Substitutions in an antibody Fv against a Holdemania chorismate mutase domain-containing protein

An isoleucine with glutamates close by on both sides stands out in this mostly helical site on a chorismate mutase domain-containing protein from Holdemania. The binder is an antibody Fv, with residues numbered sequentially along each chain. All structures and effects described here are computed by modelling the interface, and none is measured.

Target sequence: MQDSLQQAREMINEIDAQMAELFEKRMSAVRQVLAYKRKHQLPILDASREQIVIEKGCALIQDPELKPYYEELLIKQMELSRRYQQVLLETK

Starting design: VH: QVQLQQSGPELVKPGASVKISCKASGYDFESYFISWVKQRPGEGPEWIGRIYIGAGIISSTGKFKDKATLTADKSSNTAYIHLSSLTSEDSAVYFCARTKSARFDVYWGQGTTLTVSS VL: DIQMTQSPASLSASVGEAVTITCRLSENVGRVLAWYQQKQGKSPQLLVYRASTLAEGVPSRFSGSGSGTQFSLKINSLQPEDFGTYYCQHYVNAPWTFGGGTKLEIK

Folding the sequences together gives this model.
């Protein structure tokens, strides 16, 4: 009992470290997207693109039980990406 | 308590357009999808599409892509479906529903009857 | 789109009997499936979600089962108020689709 819980938590901790690294890389790409949008006078929100991100992302998930959860994760990630871009615009 | 109040029945002529409203109360409007469903007399429900209110993210079936436009007004907590180029095939009851994908949740409006008649 | 086939299309049974309605899907949806009851002139009412979890206020004579591509809704000891039409629906991803329905008539 304790060994299986500890093993699961250790796996989650390792994955969380990788997710943090990927999050920083993702947000670096978001800054590049913002630079393009500034240059071309495009709005931060692109709802049709965000629907495509949901469709593609959920298609990567093999377990159908997890697809609704991953959808909500993607929605939150895109919200935070838009919020970060807005903050960057306000400081420059 | 959650409430979805739809606009009243519509009687319209072929070729016209109509806008059906769905006013939400009792919850955080921006945290959910509003889904729209069509049901013709004697037929089963047919999913039209949905809008995630917080970001205006829209998904609809190809069948309704050129027929239905989903919008929302966050300030009035109201979602809309705009139906264009109406024919008798568009005569149906249209339902809105508050939906959330993870930990499934659904709450229905009362329905709006649309009659397309010359 | 995930195709959904519901059977039977219609069904007659007496008060007190048990009935079973089935739903088959073209793809594996895990347990991501709901059942609804609809009375004529009313919106659909949720009975079951996640294949077997009863929605709040739903009588225990209703039960759902299944996973993957085949699901069942069972109604034990039918009551007069159970007549209406029953639909299955998956909610895995958009587009969500409904089964064709099962009309239940009480003898």
């Amino acid at each position: 009992m304790q060994d299986s819980l500890q093993q699961a938590r250790e796996m989650i901790n390792e994955i969380d470290a990788q997710m943090a690294e990927l999050f920083e890389k993702r947000m670096s790409a978001v800054r590049q997207v913002l630079a393009y949008k500034r240059k071309h006078q495009l709005p931060i929100l692109d709802a049709s693109r965000e629907q495509i991100v949901i469709e593609k992302g959920c298609a990567l998930i093999q377990d159908p039980e997890l697809k609704p959860y991953y959808e909500e994760l993607l929605i939150k990630q895109m919200e935070l990406s838009r919020r970060y871009q807005q903050v960057l615009l306000e400081t420059k | 308590q959650v409430q979805l109040q739809q606009s009243g029945p519509e009687l319209v002529k072929p070729g016209a357009s109509v806008k059906i409203s769905c006013k939400a109360s009792g919850y955080d409007f921006e945290s959910y999808f509003i889904s729209w469903v069509k049901q013709r007399p004697g037929e089963g429900p047919e999913w039209i599409g949905r809008i995630y209110i917080g970001a205006g993210i829209i998904s609809s079936t190809g069948k309704f892509k050129d027929k239905a436009t989903l919008t929302a007004d966050k300030s009035s907590n109201t979602a809309y479906i705009h139906l264009s180029s109406l024919t008798s095939e568009d005569s149906a009851v249209y339902f809105c529903a508050r939906t959330k994908s993870a930990r499934f949740d659904v709450y229905w409006g009362q329905g709006t009857t649309l009659t397309v008649s010359s | 789109d995930i195709q959904m086939t519901q059977s039977p299309a219609s069904l007659s049974a007496s008060v007190g009997e048990a009935v079973t309605i089935t739903c088959r899907l073209s793809e594996n949806v895990g347990r991501v499936l709901a059942w609804y009851q609809q009375k004529q002139g009313k919106s659909p009412q949720l009975l079951v979600y996640r294949a077997s979890t009863l929605a709040e206020g739903v009588p225990s004579r209703f039960s759902g089962s299944g996973s993957g591509t085949q699901f069942s809704l069972k109604i034990n000891s039918l009551q007069p108020e159970d007549f209406g039409t029953y639909y299955c629906q998956h909610y895995v991803n958009a587009p969500w689709t409904f089964g064709g329905g099962t009309k239940l008539e009480i003898k």

That isoleucine, I75, lies against heavy-chain F33 and Y52 in the starting model. Heavy-chain R50 forms a salt bridge with target E71, heavy-chain I57 rests on a neighboring helix, and CDR-H3 covers the target around P68 and E72. The light chain gathers around target E65 and K67. Each variant is made from the running best and compared with it.

The first variant combines heavy-chain A55S with light-chain G30A/V92I and is predicted to be strongly deleterious. Originally, heavy-chain A55 grazes target L45, A47, E50 and R82, light-chain G30 brushes P64 and E65, and light-chain V92 packs against K67. Each replacement is slightly larger, so crowding is possible, but the model finds no reliable binding pose and the cause cannot be traced.

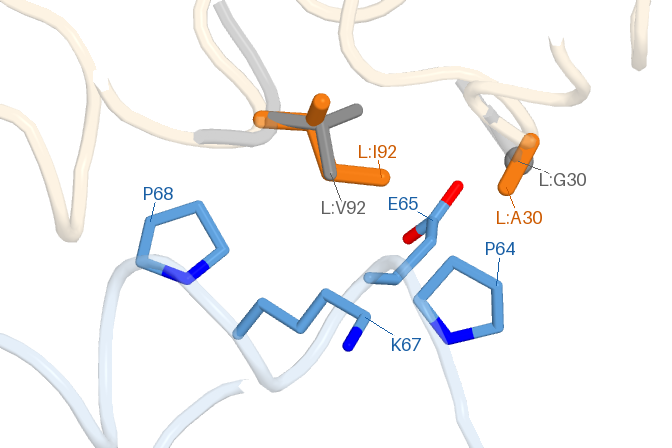
Light-chain V92I and G30A near target P64, E65, K67 and P68, with old side chains in gray, new ones in orange and target residues in blue. In every panel, a dashed line is a polar contact in that particular model; only those that persist from model to model count as bonds in the text.

Heavy-chain R103P, in CDR-H3, is predicted to be harmful. The arginine only skims target Y69 and the proline makes no lasting contact, while heavy-chain S101 gains packing against E72. Proline restricts the backbone and may alter the loop, but these contacts do not explain the decline.

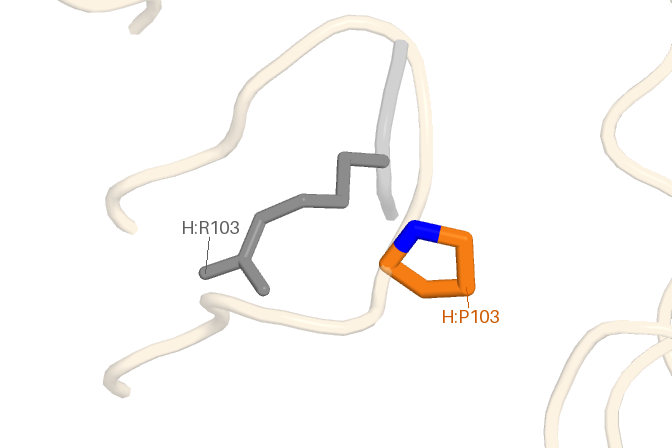
Heavy-chain R103P, with the old binder overlaid on the new pose and no target residue near enough to draw.

In CDR-H2, heavy-chain G54E is predicted to be beneficial. Glycine has no stable contact here, whereas glutamate reaches target R82 and forms a salt bridge. It also comes close to the like charge of target E79, but the attraction appears to outweigh that repulsion. This variant becomes the running best.

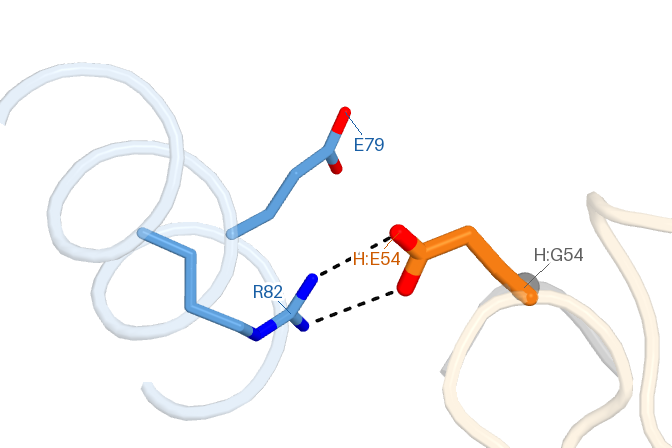
Heavy-chain G54E with target E79 and R82.

Heavy-chain F33L/S101G together with light-chain N28Y is predicted to be very harmful. The leucine loses the phenylalanine's packing on target I75. Serine packs against P68 and hydrogen-bonds to E71, while glycine only grazes P68 and E72. The salt bridge from heavy-chain E54 to R82 and the backbone hydrogen bond from heavy-chain A102 to E72 also disappear. In return, the light-chain tyrosine turns a glancing contact with P64 into packing, and heavy-chain Y52 gains a hydrogen bond to E71. The central losses probably dominate, though no one substitution can be blamed.

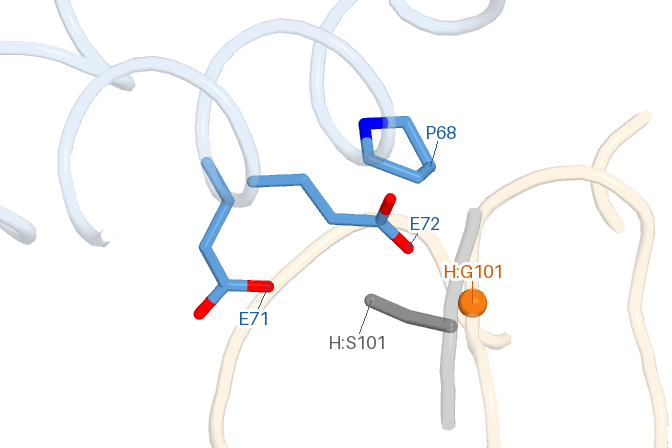
Heavy-chain S101G with target P68, E71 and E72.

Light-chain V92G, in CDR-L3, is predicted to be deleterious. In the running best, valine packs against both target P64 and K67, and glycine holds neither. Light-chain N93 picks up contact with K67, but this seems a poor replacement for a branched nonpolar side chain.

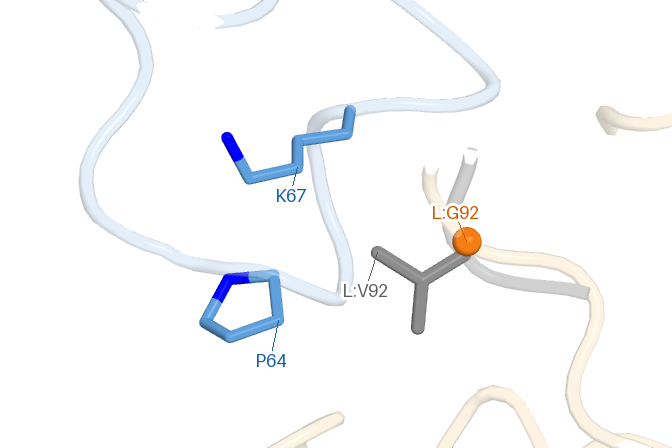
Light-chain V92G with target P64 and K67.

The CDR-H2 substitution heavy-chain I58D is predicted to be harmful. A faint contact with target Q51 becomes a backbone hydrogen bond, while the adjacent heavy-chain I57 leaves target I54 and gains L45 and A47. That shift, or an added negative charge near an acidic surface, may cost more than the bond provides.

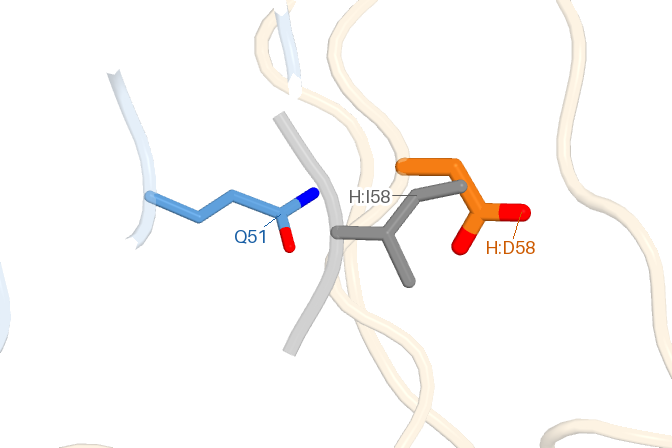
Heavy-chain I58D with target Q51.

Light-chain R31K, in CDR-L1, is predicted to be neutral. Lysine keeps the backbone hydrogen bond to target E65 but loses the arginine's packing on it, and light-chain N93 gains contact with K67. Retaining the backbone bond and the positive charge may be enough here. The running best keeps its arginine.

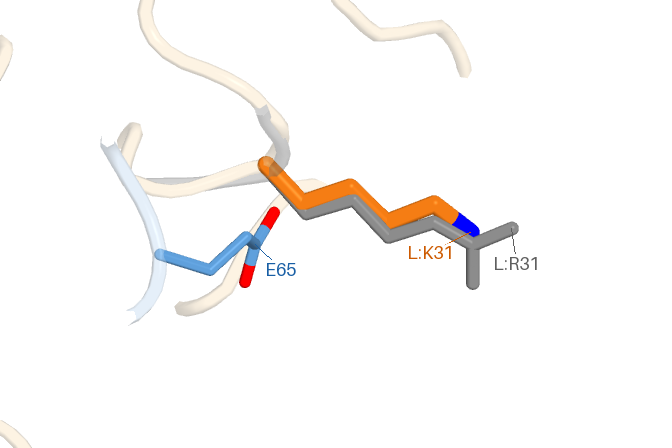
Light-chain R31K with target E65.

Light-chain V92A is predicted to be deleterious. Where valine packs against target P64 and K67, alanine just brushes those two and P68. Together with the glycine result, this suggests that the position needs more than a methyl group to reach the target properly.

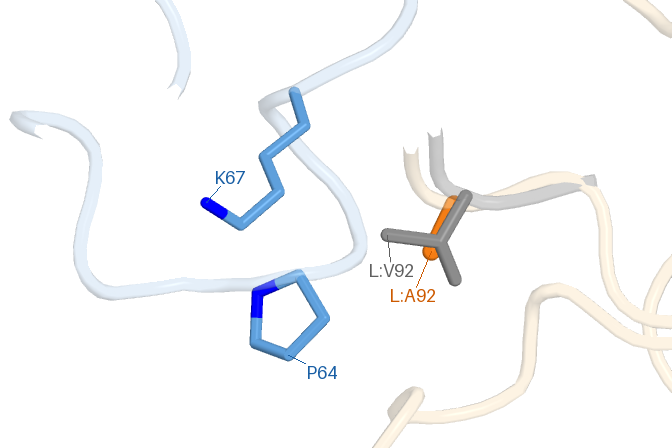
Light-chain V92A with target P64 and K67.

Combining heavy-chain I57L with light-chain V32A/V92S is predicted to be harmful. The isoleucine packs against target E50, Q51 and I54, but the leucine rests only on A47. The alanine loses valine's contact with E65, and light-chain R31 loses its backbone bond to the same glutamate. The serine stays on P64 and hydrogen-bonds to its backbone, but gives up K67. Thinner packing in several places is a plausible cause, though the individual effects cannot be separated.

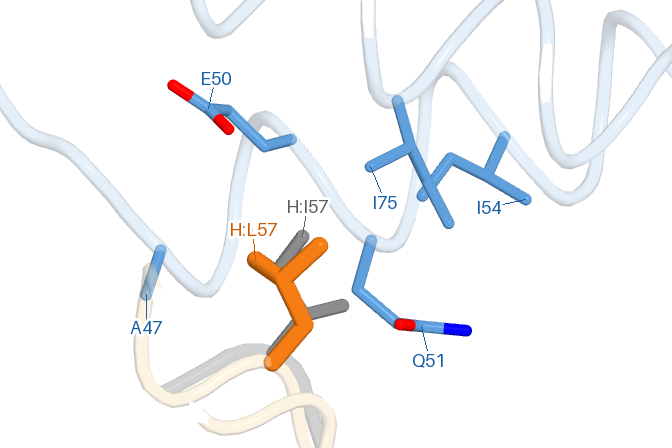
Heavy-chain I57L with target A47, E50, Q51, I54 and I75.

Heavy-chain Y52F, in CDR-H2, is predicted to be harmless, with no clear gain. Both rings pack against target I75, which suggests that the aromatic surface does the work and the hydroxyl adds little. Tyrosine stays in the running best.

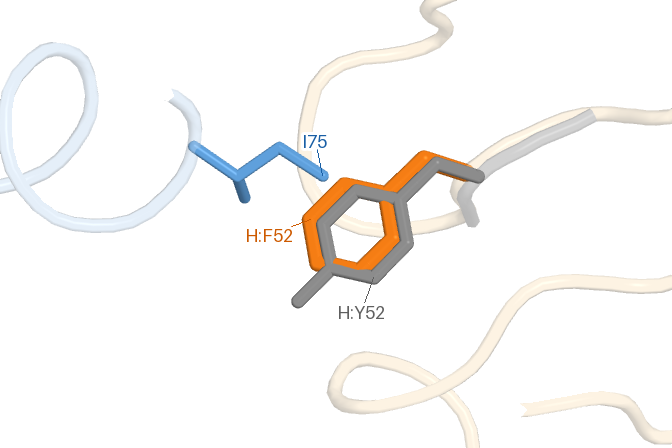
Heavy-chain Y52F with target I75.

Heavy-chain E54S is predicted to be deleterious. Serine escapes the like charge of target E79, but it also loses the salt bridge to R82 and makes no consistent contact. Both glycine and serine fare worse than glutamate, supporting the inference that reaching R82 is worth some repulsion.

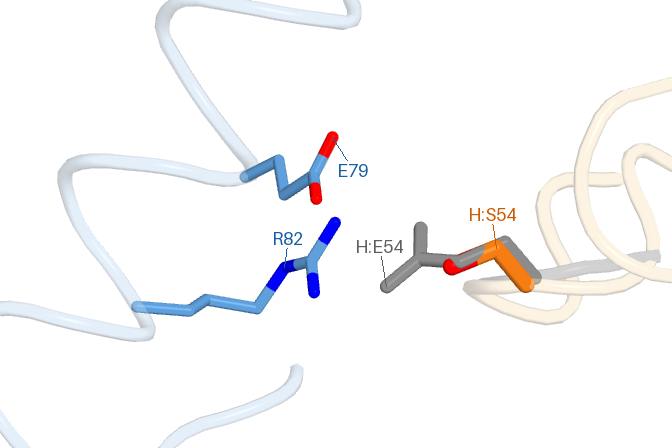
Heavy-chain E54S with target E79 and R82.

Heavy-chain R103L is predicted to be neutral. Neither side chain holds a contact with the target in this comparison. Nearby, heavy-chain S101 gains packing on E71 and E72 and a backbone hydrogen bond to E72, while heavy-chain A102 stops packing on E72. The arginine's charge therefore seems dispensable, making its loss an unlikely explanation for the proline result. The running best is unchanged.

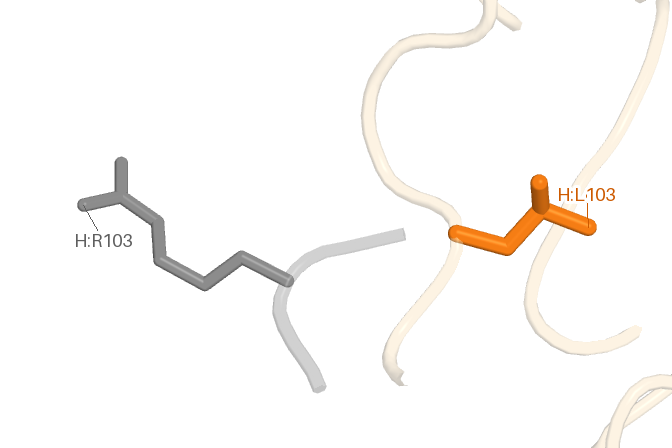
Heavy-chain R103L, with the old binder overlaid on the new pose and no target residue within drawing range.

Heavy-chain I57Y, in CDR-H2, is predicted to be helpful. Tyrosine keeps the isoleucine's contacts with target E50, Q51 and I54, extends to A47 and I75, and hydrogen-bonds to E50. The backbone of heavy-chain I58 and the neighboring S59 also gain hydrogen bonds to Q51. A broad ring with a polar tip seems well suited to this mixed surface, where it spans two helices. This variant becomes the running best.

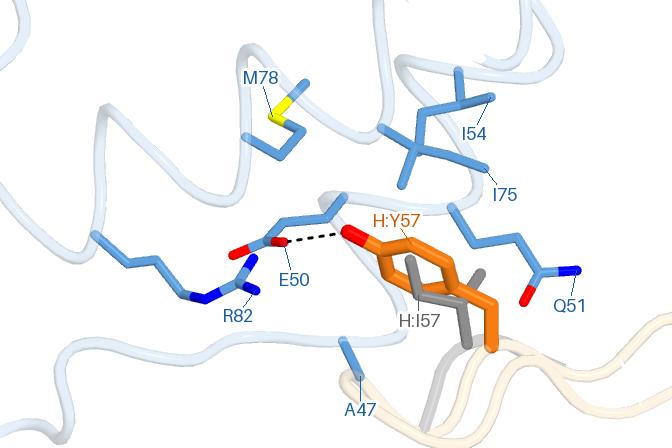
Heavy-chain I57Y with target A47, E50, Q51, I54, I75, M78 and R82.

In CDR-L2, light-chain R50Y is predicted to be neutral. The salt bridge to target E65 gives way to a hydrogen bond and packing against the same residue. These appear to be comparable ways of holding this glutamate, and the arginine is retained.

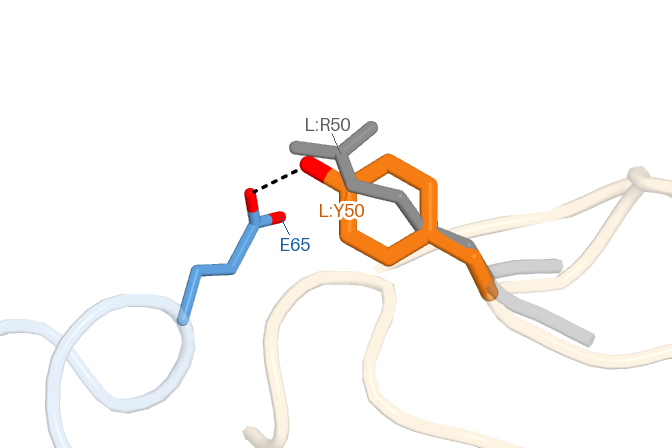
Light-chain R50Y with target E65.

Heavy-chain R50G, in CDR-H2, is predicted to be strongly deleterious. Glycine leaves nothing in place of the salt bridge to target E71. Heavy-chain E54 also loses its bridge to R82, and heavy-chain Y57 loses its packing on A47 and its hydrogen bond to E50, although heavy-chain A55 gains a backbone bond to R82. These wider changes suggest that the arginine helps position the whole loop as well as pairing with a charge.

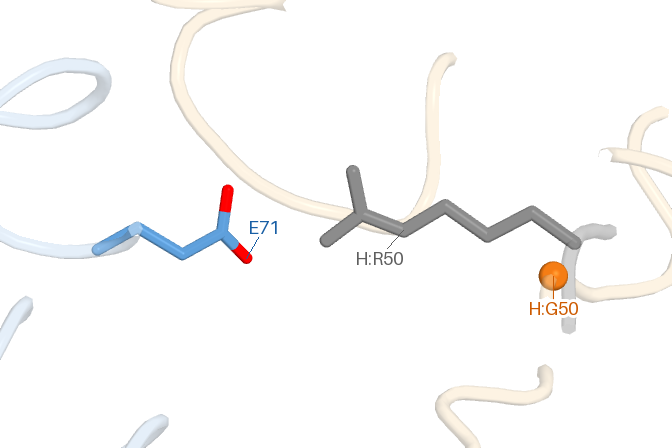
Heavy-chain R50G with target E71.

Heavy-chain S31H/R103P together with light-chain W96Y is predicted to be beneficial. None of the three original residues has a stable target contact. The histidine, in CDR-H1, now hydrogen-bonds to target E79, and heavy-chain E54 gains packing on that glutamate. The proline grazes Y69, and the tyrosine, in CDR-L3, lightly touches E71. The histidine bond is a tempting explanation, but no variant isolates it. R103P alone is predicted to be harmful in the starting design, so here it is either outweighed or better tolerated in its new setting. All three substitutions are carried forward.

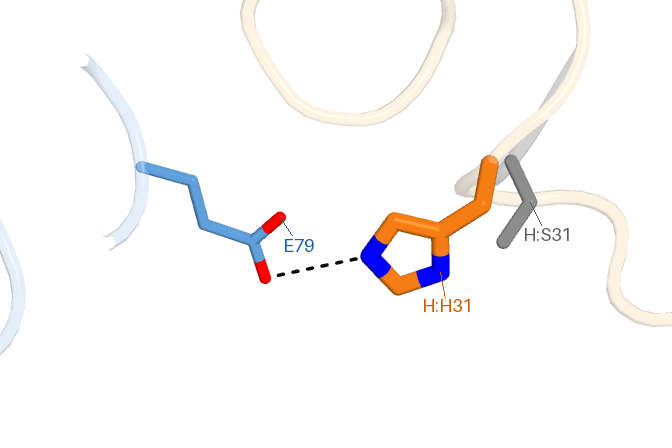
Heavy-chain S31H with target E79.

This last variant is the overall best, carrying heavy-chain S31H/G54E/I57Y/R103P and light-chain W96Y. It is predicted to be much better than the starting design, and its interface is modelled with confidence. In that model, heavy-chain Y57 also hydrogen-bonds to target R82.

Final design: VH: QVQLQQSGPELVKPGASVKISCKASGYDFEHYFISWVKQRPGEGPEWIGRIYIEAGYISSTGKFKDKATLTADKSSNTAYIHLSSLTSEDSAVYFCARTKSAPFDVYWGQGTTLTVSS VL: DIQMTQSPASLSASVGEAVTITCRLSENVGRVLAWYQQKQGKSPQLLVYRASTLAEGVPSRFSGSGSGTQFSLKINSLQPEDFGTYYCQHYVNAPYTFGGGTKLEIK

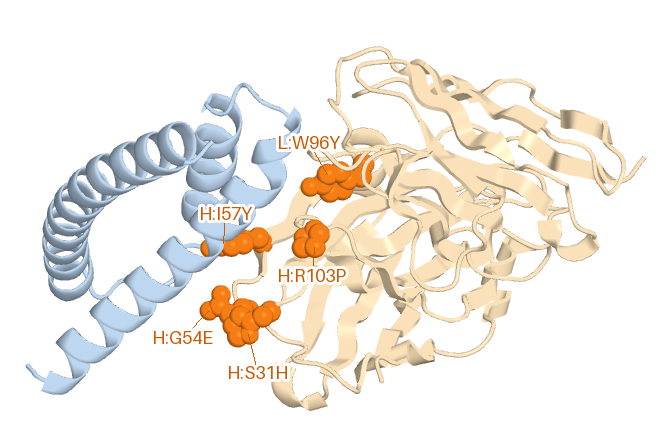
The whole final complex, with the target in pale blue, the binder in pale orange and side chains that differ from the start as orange spheres.

For this target, the predictions favor an arginine at heavy-chain 50 to pair with E71, a glutamate at heavy-chain 54 to reach R82, and a tyrosine at heavy-chain 57 to span the surface from E50 to I75. They favor aromatic cover for I75, with tyrosine or phenylalanine at heavy-chain 52 and, less certainly, phenylalanine at heavy-chain 33. A hydrogen-bonding histidine at heavy-chain 31 may suit E79, and the best model keeps small residues at heavy-chain 101 and 102 against P68 and E72.

On the light chain, the predictions favor valine at 92 against target P64 and K67, while E65 accepts arginine or lysine at 31 and arginine or tyrosine at 50. They argue against trimming heavy-chain R50, heavy-chain E54 or light-chain V92 to very small residues, placing aspartate at heavy-chain 58, or introducing proline at heavy-chain 103 on its own.